# Recognition of HicB by an antibody Fv

An aspartate on a strand of the HicB protein from Cyanophyceae stood out in this site: the starting antibody Fv surrounded it with hydroxyl groups from its heavy chain. The rest of the interface spread over neighbouring strands, loops and a helix.

Target sequence: MQYKGYEAVIEYDENDRLFFGRVINIEDIIVFDGLSVDELEQAFKTVIEQYLTDCQTLNKNPNQPTYSLSSHER

Starting design: VH: QVQLVQSGAEVKKPGASVKVSCKASGYTFGYGYMNWMRQAPGQGLEWMGWISLFSGIIKYADKFQGRVTFTLDTSISTAYMELSRLRSDDTAVYYCARLELIKGGEAYWGQGTLVTVSS VL: DVVMTQSPLSLPVTLGQPASISCRSSQSLLYSDGSNFLHWYLQKPGQSPQLLIYKASKRSSGVPDRFSGSGSGTDFTLKISRVEAEDVGVYYCMQDIGASHTFGQGTKLEIK

The predicted pose of the binder on its target:
Amino acid sequence: MQYKGYEAVIEYDENDRLFFGRVINIEDIIVFDGLSVDELEQAFKTVIEQYLTDCQTLNKNPNQPTYSLSSHER
Amino acid sequence: QVQLVQSGAEVKKPGASVKVSCKASGYTFGYGYMNWMRQAPGQGLEWMGWISLFSGIIKYADKFQGRVTFTLDTSISTAYMELSRLRSDDTAVYYCARLELIKGGEAYWGQGTLVTVSS
Amino acid sequence: DVVMTQSPLSLPVTLGQPASISCRSSQSLLYSDGSNFLHWYLQKPGQSPQLLIYKASKRSSGVPDRFSGSGSGTDFTLKISRVEAEDVGVYYCMQDIGASHTFGQGTKLEIK
Repeated sequence: MQYKGYEAVIEYDENDRLFFGRVINIEDIIVFDGLSVDELEQAFKTVIEQYLTDCQTLNKNPNQPTYSLSSHER
Repeated sequence: QVQLVQSGAEVKKPGASVKVSCKASGYTFGYGYMNWMRQAPGQGLEWMGWISLFSGIIKYADKFQGRVTFTLDTSISTAYMELSRLRSDDTAVYYCARLELIKGGEAYWGQGTLVTVSS
Repeated sequence: DVVMTQSPLSLPVTLGQPASISCRSSQSLLYSDGSNFLHWYLQKPGQSPQLLIYKASKRSSGVPDRFSGSGSGTDFTLKISRVEAEDVGVYYCMQDIGASHTFGQGTKLEIK
């Protein structure tokens, strides 16, 4: 699952019947959840947008995965 | 600045319930997780569970299943933990915490709420 | 649940000397991206816990470089190269590789 260069691995928790997502290849811990694939996709996009917004508010450069070459754009 | 401010200390009798509040400020209260932990006097930290600020989905630690309830009031950026059928061994400091690492490896904890259960 | 076992539970140390704390998990904390979901907290007397090390080896913001973390999979170590008076408190390892989280029992560091 990918959004704005971020990549997530999805797992299913059988005990809670819950999809759990974890953003990979970044330093920060970003996780999200959903009861369906559609909810999970919306949760992923939303958590990434919130993370980027919080980084701006806190004057912190967001962690960038391998795809985040935008700092090298000309 | 991210801040979690908890409600004040409480004294309860066995069999009663307690509801601890955790008010968040300094960030958007709508995504991530509010975790609840407790610490009995002279003992270690014990995870009680979390509530998703995005979905409202809850994970309880098995030990507390059936006695604990997590709720949210998003209009005032506040999370609640309610523990029912209190016993003397529920005497502890209760913490809320945001464990998402938003600021380059930071986690945010409330100041703690002492709940004393005594006959 | 993942069981977290710390050793030692009590650690008296002379000022300026090194200290080492072990944490062992009952299951691997190594995730598919190579990260270990193992974190270290310090609870100073009368305070809430504060994050020291995340993902086994990364220092939290503002943490002195005399603190270091190492290990992978099931065995992890927190090291303090030179203990200072402000390092007194209880150290906890914590795992969050799954939906359930678990703390170690804690290691109380005291100055001899």

Every structure and binding effect described here was predicted by computation, not measured. Numbering is sequential along each chain. Antibody residues are marked heavy or light, and unmarked residues belong to the target.

## The helix face and the light-chain edge

The first candidate changed heavy Phe54 to Trp, light Asp33 to Tyr and light Gly98 to Asp. The phenylalanine, in CDR-H2, had rested on helix residues Ala43 and Thr46; the CDR-L1 aspartate had touched Ile24 and hydrogen-bonded to the Asn25 backbone; the CDR-L3 glycine had grazed Arg22. Predicted binding was about the same, and the start was kept. Tryptophan also reached Gln42, while tyrosine traded the hydrogen bond for contact with Val9, so gains and losses may have cancelled.

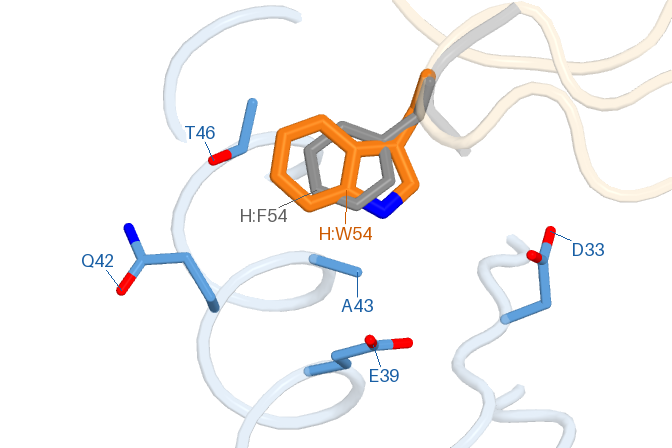
Heavy Phe54 to Trp, with the old side chain gray, the new one orange, and target Asp33, Glu39, Gln42, Ala43 and Thr46 blue. Each close-up shows one of several predicted models, with close polar atoms joined by dashes; only those that persist from model to model count as bonds in the text.

Next came heavy Ser52 to Lys, light Asp33 to Met and light Asp96 to Met. These positions had hydrogen-bonded to target Asp33, Asn25 and Arg22 respectively, the last through its own backbone. The candidate was predicted to bind far worse. No reliable pose emerged, though lysine may have been too long for the serine's place.

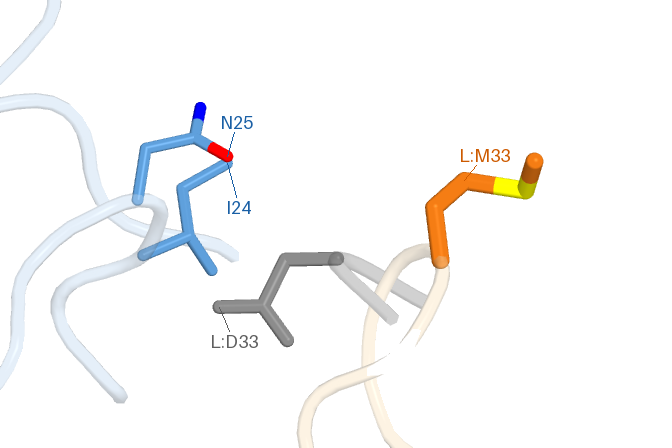
Light Asp33 to Met, laid onto the earlier design's pose, beside Ile24 and Asn25.

Heavy Tyr31 to Ile replaced a CDR-H1 ring that lay against Gln50. Computed binding hardly moved, and the edit was not kept. Isoleucine only brushed Val47 and Gln50, suggesting that the ring contributed little in this setting.

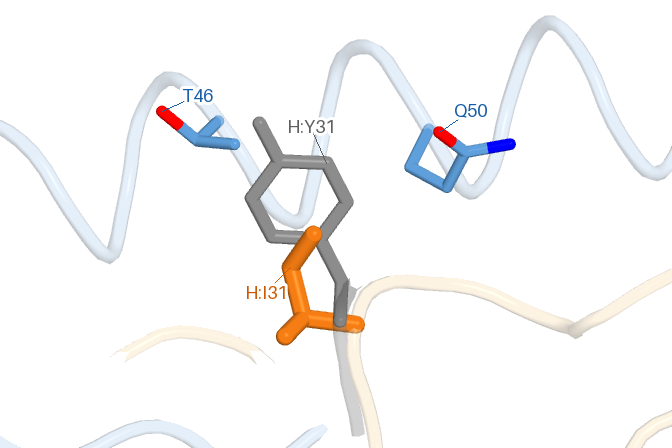
Heavy Tyr31 to Ile near Thr46 and Gln50.

Heavy Tyr31 to Val was then combined with two CDR-H3 edits, heavy Ile102 to Glu and heavy Gly104 to Lys. The isoleucine had leaned on Leu58, and the glycine had skimmed Asp28 and Lys60. This was expected to be a far weaker binder. Its placement was uncertain, but a carboxylate beside nonpolar Leu58 was one plausible cost.

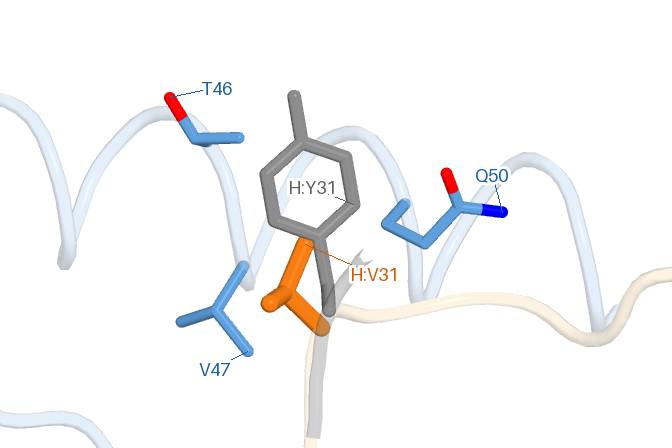
Heavy Tyr31 to Val, superimposed on the earlier pose, with Thr46, Val47 and Gln50.

Another candidate changed heavy Ser55 to His, heavy Lys103 to Trp and light Phe37 to Glu. The serine had hydrogen-bonded to target Asp33, the lysine had touched Leu58, and the phenylalanine had covered Arg22 and Ile29. The set was computed to be roughly neutral and was left behind. Tryptophan spread over Asp54, Cys55, Leu58 and Lys60, and glutamate formed a salt bridge with Arg22, perhaps offsetting the lost serine bond and Ile29 contact.

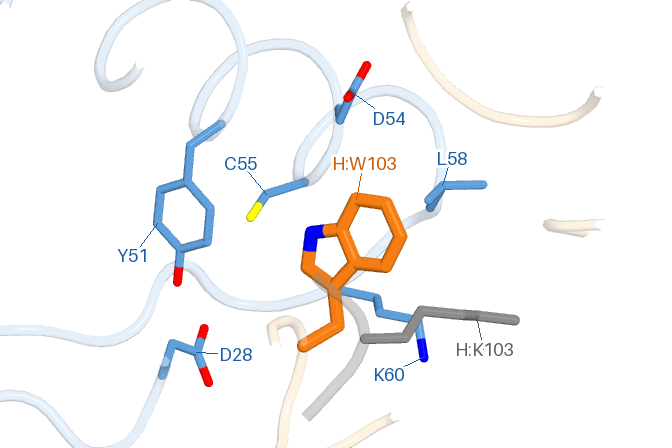
Heavy Lys103 to Trp among Asp28, Tyr51, Asp54, Cys55, Leu58 and Lys60.

Heavy Thr28 to Met, heavy Phe54 to Asp and heavy Gly104 to Arg altered a hydrogen-bond partner of Gln50, the ring on Ala43 and Thr46, and the glycine near Asp28. The result was predicted to bind worse and had no dependable pose. A small, charged aspartate may have been a poor substitute for a ring against the helix.

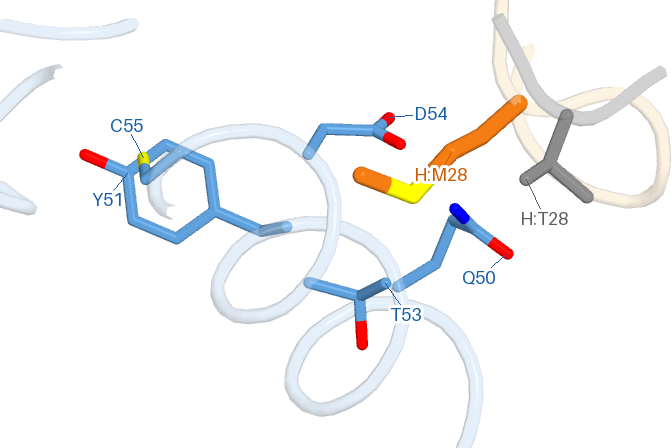
Heavy Thr28 to Met, placed on the earlier pose, near Gln50, Tyr51 and Asp54.

## The central strand and CDR-H3

The next edits were heavy Tyr33 to Val, heavy Gly104 to Glu and light Asp33 to Asn. The tyrosine had lain on Val31 and hydrogen-bonded to the side chain and backbone of target Asp33; the others had bordered Asp28 and Asn25. Together they were computed to be unfavorable. Without a trustworthy pose, the contacts offered no explanation.

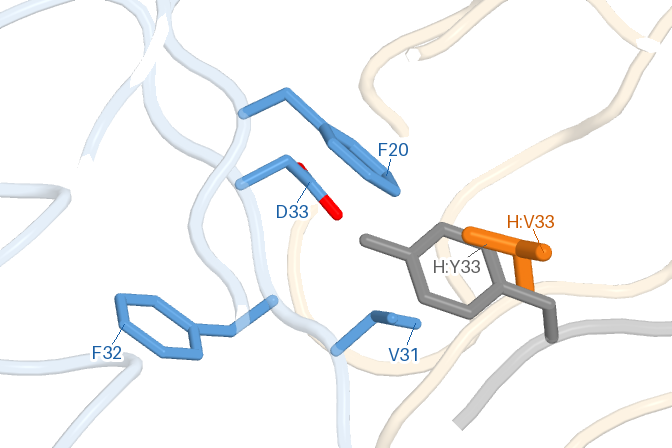
Heavy Tyr33 to Val with target Phe20, Val31, Phe32 and Asp33.

Heavy Gly104 to Glu was also tried alone, at the fringe of Asp28 and Lys60. Predicted binding was essentially unchanged, leaving the start as the best design so far. Glutamate stayed just as peripheral, which suggested that the preceding loss involved the other edits.

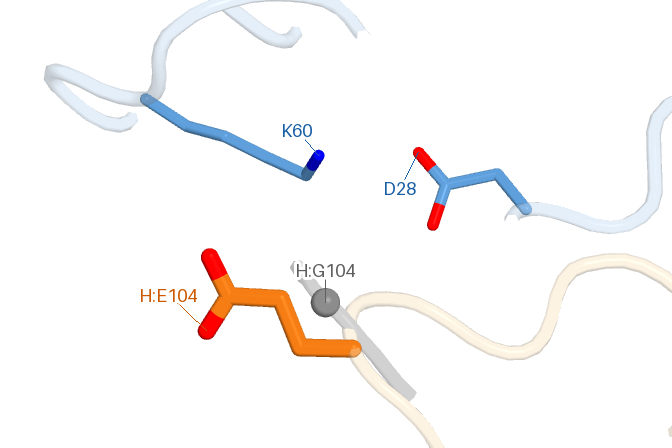
Heavy Gly104 to Glu beside Asp28 and Lys60.

Within CDR-H3, one candidate changed heavy Glu100 to Val, heavy Leu101 to Asn and heavy Lys103 to Leu. The glutamate had only grazed Ile29, the leucine had pressed against it, and the lysine had met Leu58. This candidate was predicted to bind far better and became the best design so far.

Valine now touched Val31. Heavy Asn101 paired its backbone with that of Ile29 and hydrogen-bonded to the Val31 backbone, while heavy Leu103 settled among Tyr51, Asp54, Cys55, Leu58 and Lys60. Satisfying exposed backbone groups while covering the end of the helix probably helped, although no single edit could be credited.

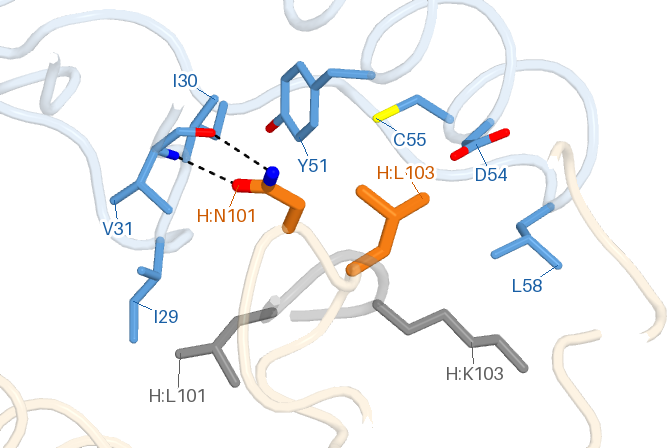
Heavy Lys103 to Leu and heavy Leu101 to Asn with Ile29, Val31, Tyr51, Cys55 and Leu58.

On that background came heavy Tyr31 to His, heavy Ser52 to Thr and light Tyr31 to Gln. The heavy residues had engaged Gln50 and target Asp33, while the light tyrosine had covered Val9, Glu11 and Arg22 and hydrogen-bonded to Glu11. A far weaker binder was expected. Histidine still met the helix, but threonine lacked the serine's hydrogen bond and glutamine scarcely reached the target. Both losses were plausible causes.

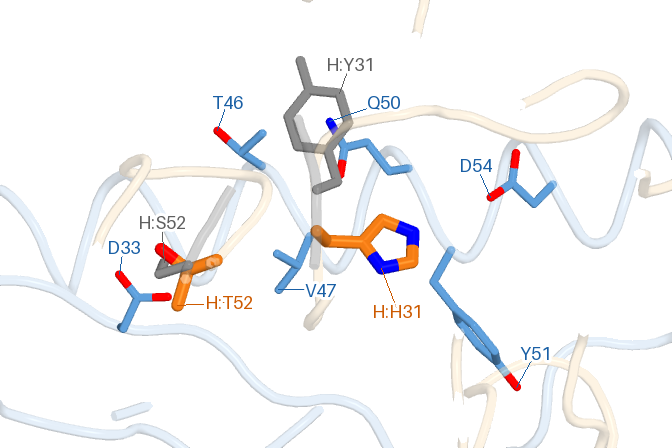
Heavy Tyr31 to His and heavy Ser52 to Thr with target Asp33, Val47 and Gln50.

Light Asp96 to Trp enlarged a CDR-L3 residue whose backbone bonded to Arg22. The edit was computed to make little difference and was not retained. The bond survived, as a main-chain interaction can, and new packing against Phe20 and Val31 brought no evident net gain.

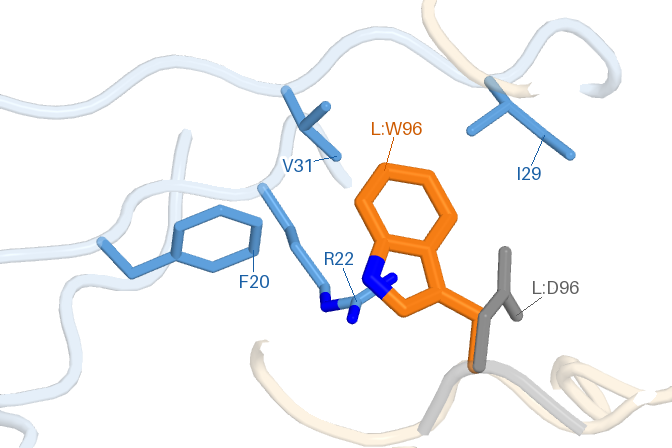
Light Asp96 to Trp near Phe20, Arg22, Ile29 and Val31.

Heavy Tyr33 to Ile, heavy Val100 to Asp and heavy Gly105 to His replaced two neighbours of Val31 and a glycine at the margin of Asp28. The candidate was predicted to bind worse. Isoleucine and aspartate still touched Val31, but the tyrosine's hydrogen bonds were gone. A short carboxylate beside a nonpolar residue may have been costly, though the contacts did not single out a cause.

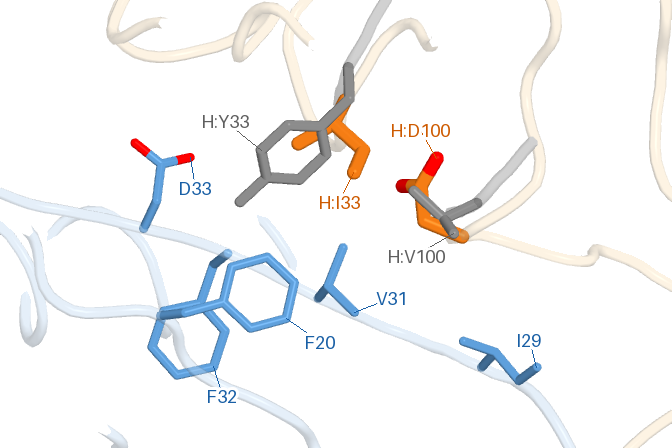
Heavy Tyr33 to Ile and heavy Val100 to Asp with target Phe20, Ile29, Val31 and Asp33.

## Across the sheet and back to the helix

Heavy Ser55 to Ile, light Asp33 to Pro and light Asp96 to Ser changed hydrogen-bond partners of target Asp33, Asn25 and Arg22 respectively. The combination was computed to be strongly unfavorable. None of the replacements kept its bond, and proline made no lasting contact. Loosening several parts of the interface at once probably explained the loss.

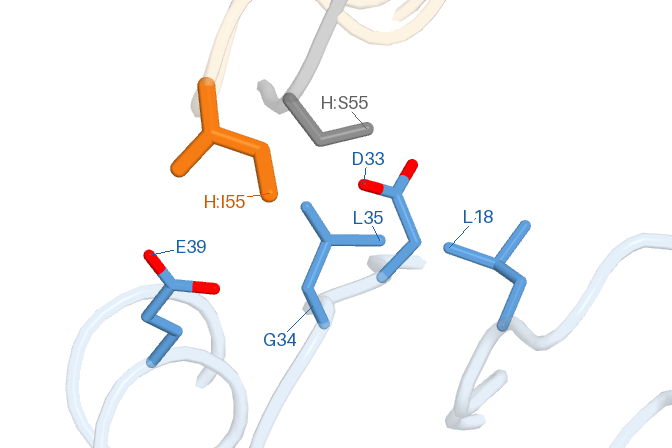
Heavy Ser55 to Ile among target Leu18, Asp33, Gly34, Leu35 and Glu39.

The following candidate carried heavy Tyr33 to Arg, light Tyr31 to Trp and light Tyr54 to Phe. The first two tyrosines had bonded to target Asp33 and Glu11; the third, in the framework, had skimmed Glu27 and Ile29. It was expected to be a weaker binder. Arginine formed a salt bridge with target Asp33 and tryptophan kept the Glu11 bond, but Val31 lost its packing with heavy positions 33 and 100 and its bond to heavy Asn101. The new charge pair apparently did not compensate.

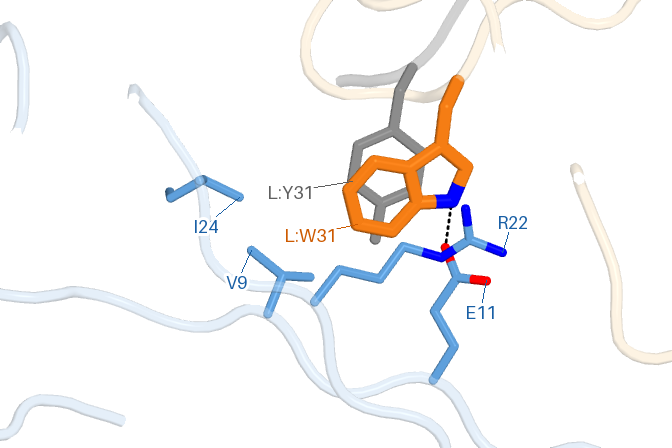
Light Tyr31 to Trp against Val9, Glu11, Arg22 and Ile24.

Heavy Phe54 to Tyr added a hydroxyl to a ring that by then contacted Phe32, Ala43 and Val47. This single edit was predicted to improve binding and was carried forward. Tyrosine lay against Ala43 and Thr46, where a ring with a polar tip might suit the partly polar surface, though the contacts alone did not explain the gain.

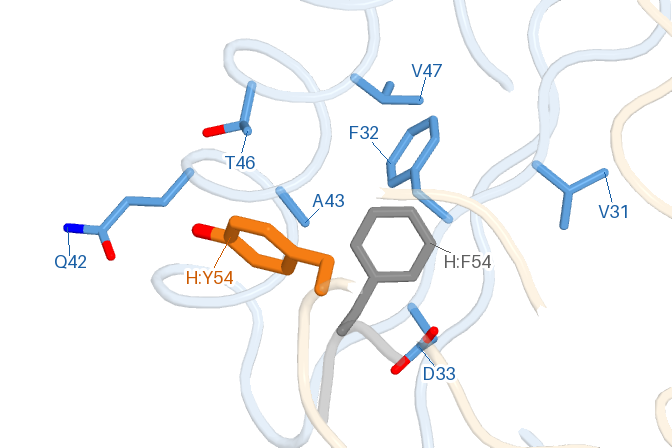
Heavy Phe54 to Tyr with Phe32, Gln42, Ala43, Thr46 and Val47.

Heavy Tyr33 to Pro, heavy Val100 to Glu and light Ser32 to Pro followed. The tyrosine had spanned target Val31 to Asp33, hydrogen-bonding to the latter; the valine had touched Val31, and the serine had brushed Val9. The candidate was predicted to bind better, and all three edits entered the best design so far.

Heavy Pro33 kept only the Val31 contact, and the restored glutamate lay along Ile29 and Val31. Heavy Trp50 and heavy Ile57 now met target Asp33, and heavy Lys59 gained a salt bridge with Asp13. This repacking, perhaps with loops stiffened by proline, may have outweighed the lost hydrogen bonds.

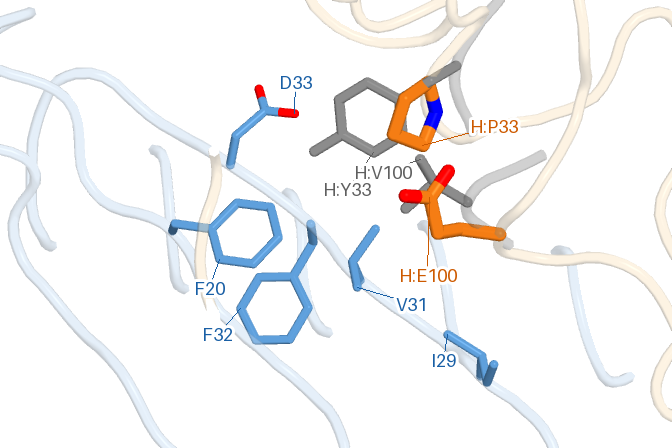
Heavy Tyr33 to Pro and heavy Val100 to Glu with target Phe20, Ile29, Val31 and Asp33.

Heavy Tyr54 to Asn was joined by heavy Asn101 to Met and light Ile97 to Val. The tyrosine had by now acquired a hydrogen bond to Thr46, the asparagine had held the Ile29 and Val31 backbones, and the isoleucine's backbone had bonded to Arg22. Predicted binding was far worse. All three replacements made only glancing contact, and heavy Leu103 lost Asp54 and Cys55, suggesting a looser fit on both strand and helix.

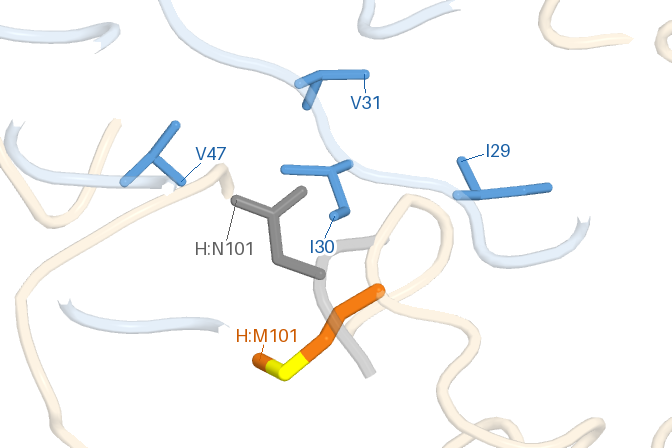
Heavy Asn101 to Met near Ile29, Ile30, Val31 and Val47.

## The interface as a whole

The best design overall differed from the start by heavy Pro33, heavy Tyr54, heavy Asn101, heavy Leu103 and light Pro32. It was predicted to bind far better than the start, with a confidently modelled interface.

Final design: VH: QVQLVQSGAEVKKPGASVKVSCKASGYTFGYGPMNWMRQAPGQGLEWMGWISLYSGIIKYADKFQGRVTFTLDTSISTAYMELSRLRSDDTAVYYCARLENILGGEAYWGQGTLVTVSS VL: DVVMTQSPLSLPVTLGQPASISCRSSQSLLYPDGSNFLHWYLQKPGQSPQLLIYKASKRSSGVPDRFSGSGSGTDFTLKISRVEAEDVGVYYCMQDIGASHTFGQGTKLEIK

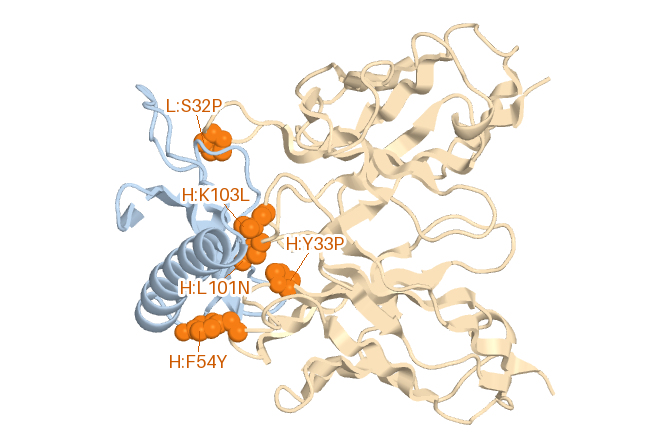
The final complex, with the target pale blue, the binder pale orange and side chains that differ from the start as orange spheres.

The predictions favored a CDR-H3 that followed the target backbone from Ile29 to Val31, with a hydrogen-bonding amide at heavy 101 and an aliphatic side chain at heavy 103 against the end of the helix. At heavy 54 they favored an aromatic ring, especially tyrosine, the only gain traced to a single edit. Serines at heavy 52 and 55 served target Asp33, and heavy Lys59 paired with Asp13 and Asp16. The light chain supplied rings at positions 31 and 37 and backbone bonds to Arg22.

Heavy 33 accepted tyrosine or, with its accompanying edits, proline; candidates with valine, isoleucine or arginine there were predicted to bind worse. The predictions also disfavored combinations that replaced heavy Ser52, put acids at heavy 54 or 102, or broke the bond between heavy Asn101 and the Val31 backbone. Extra bulk or a new salt bridge did not reliably improve computed binding.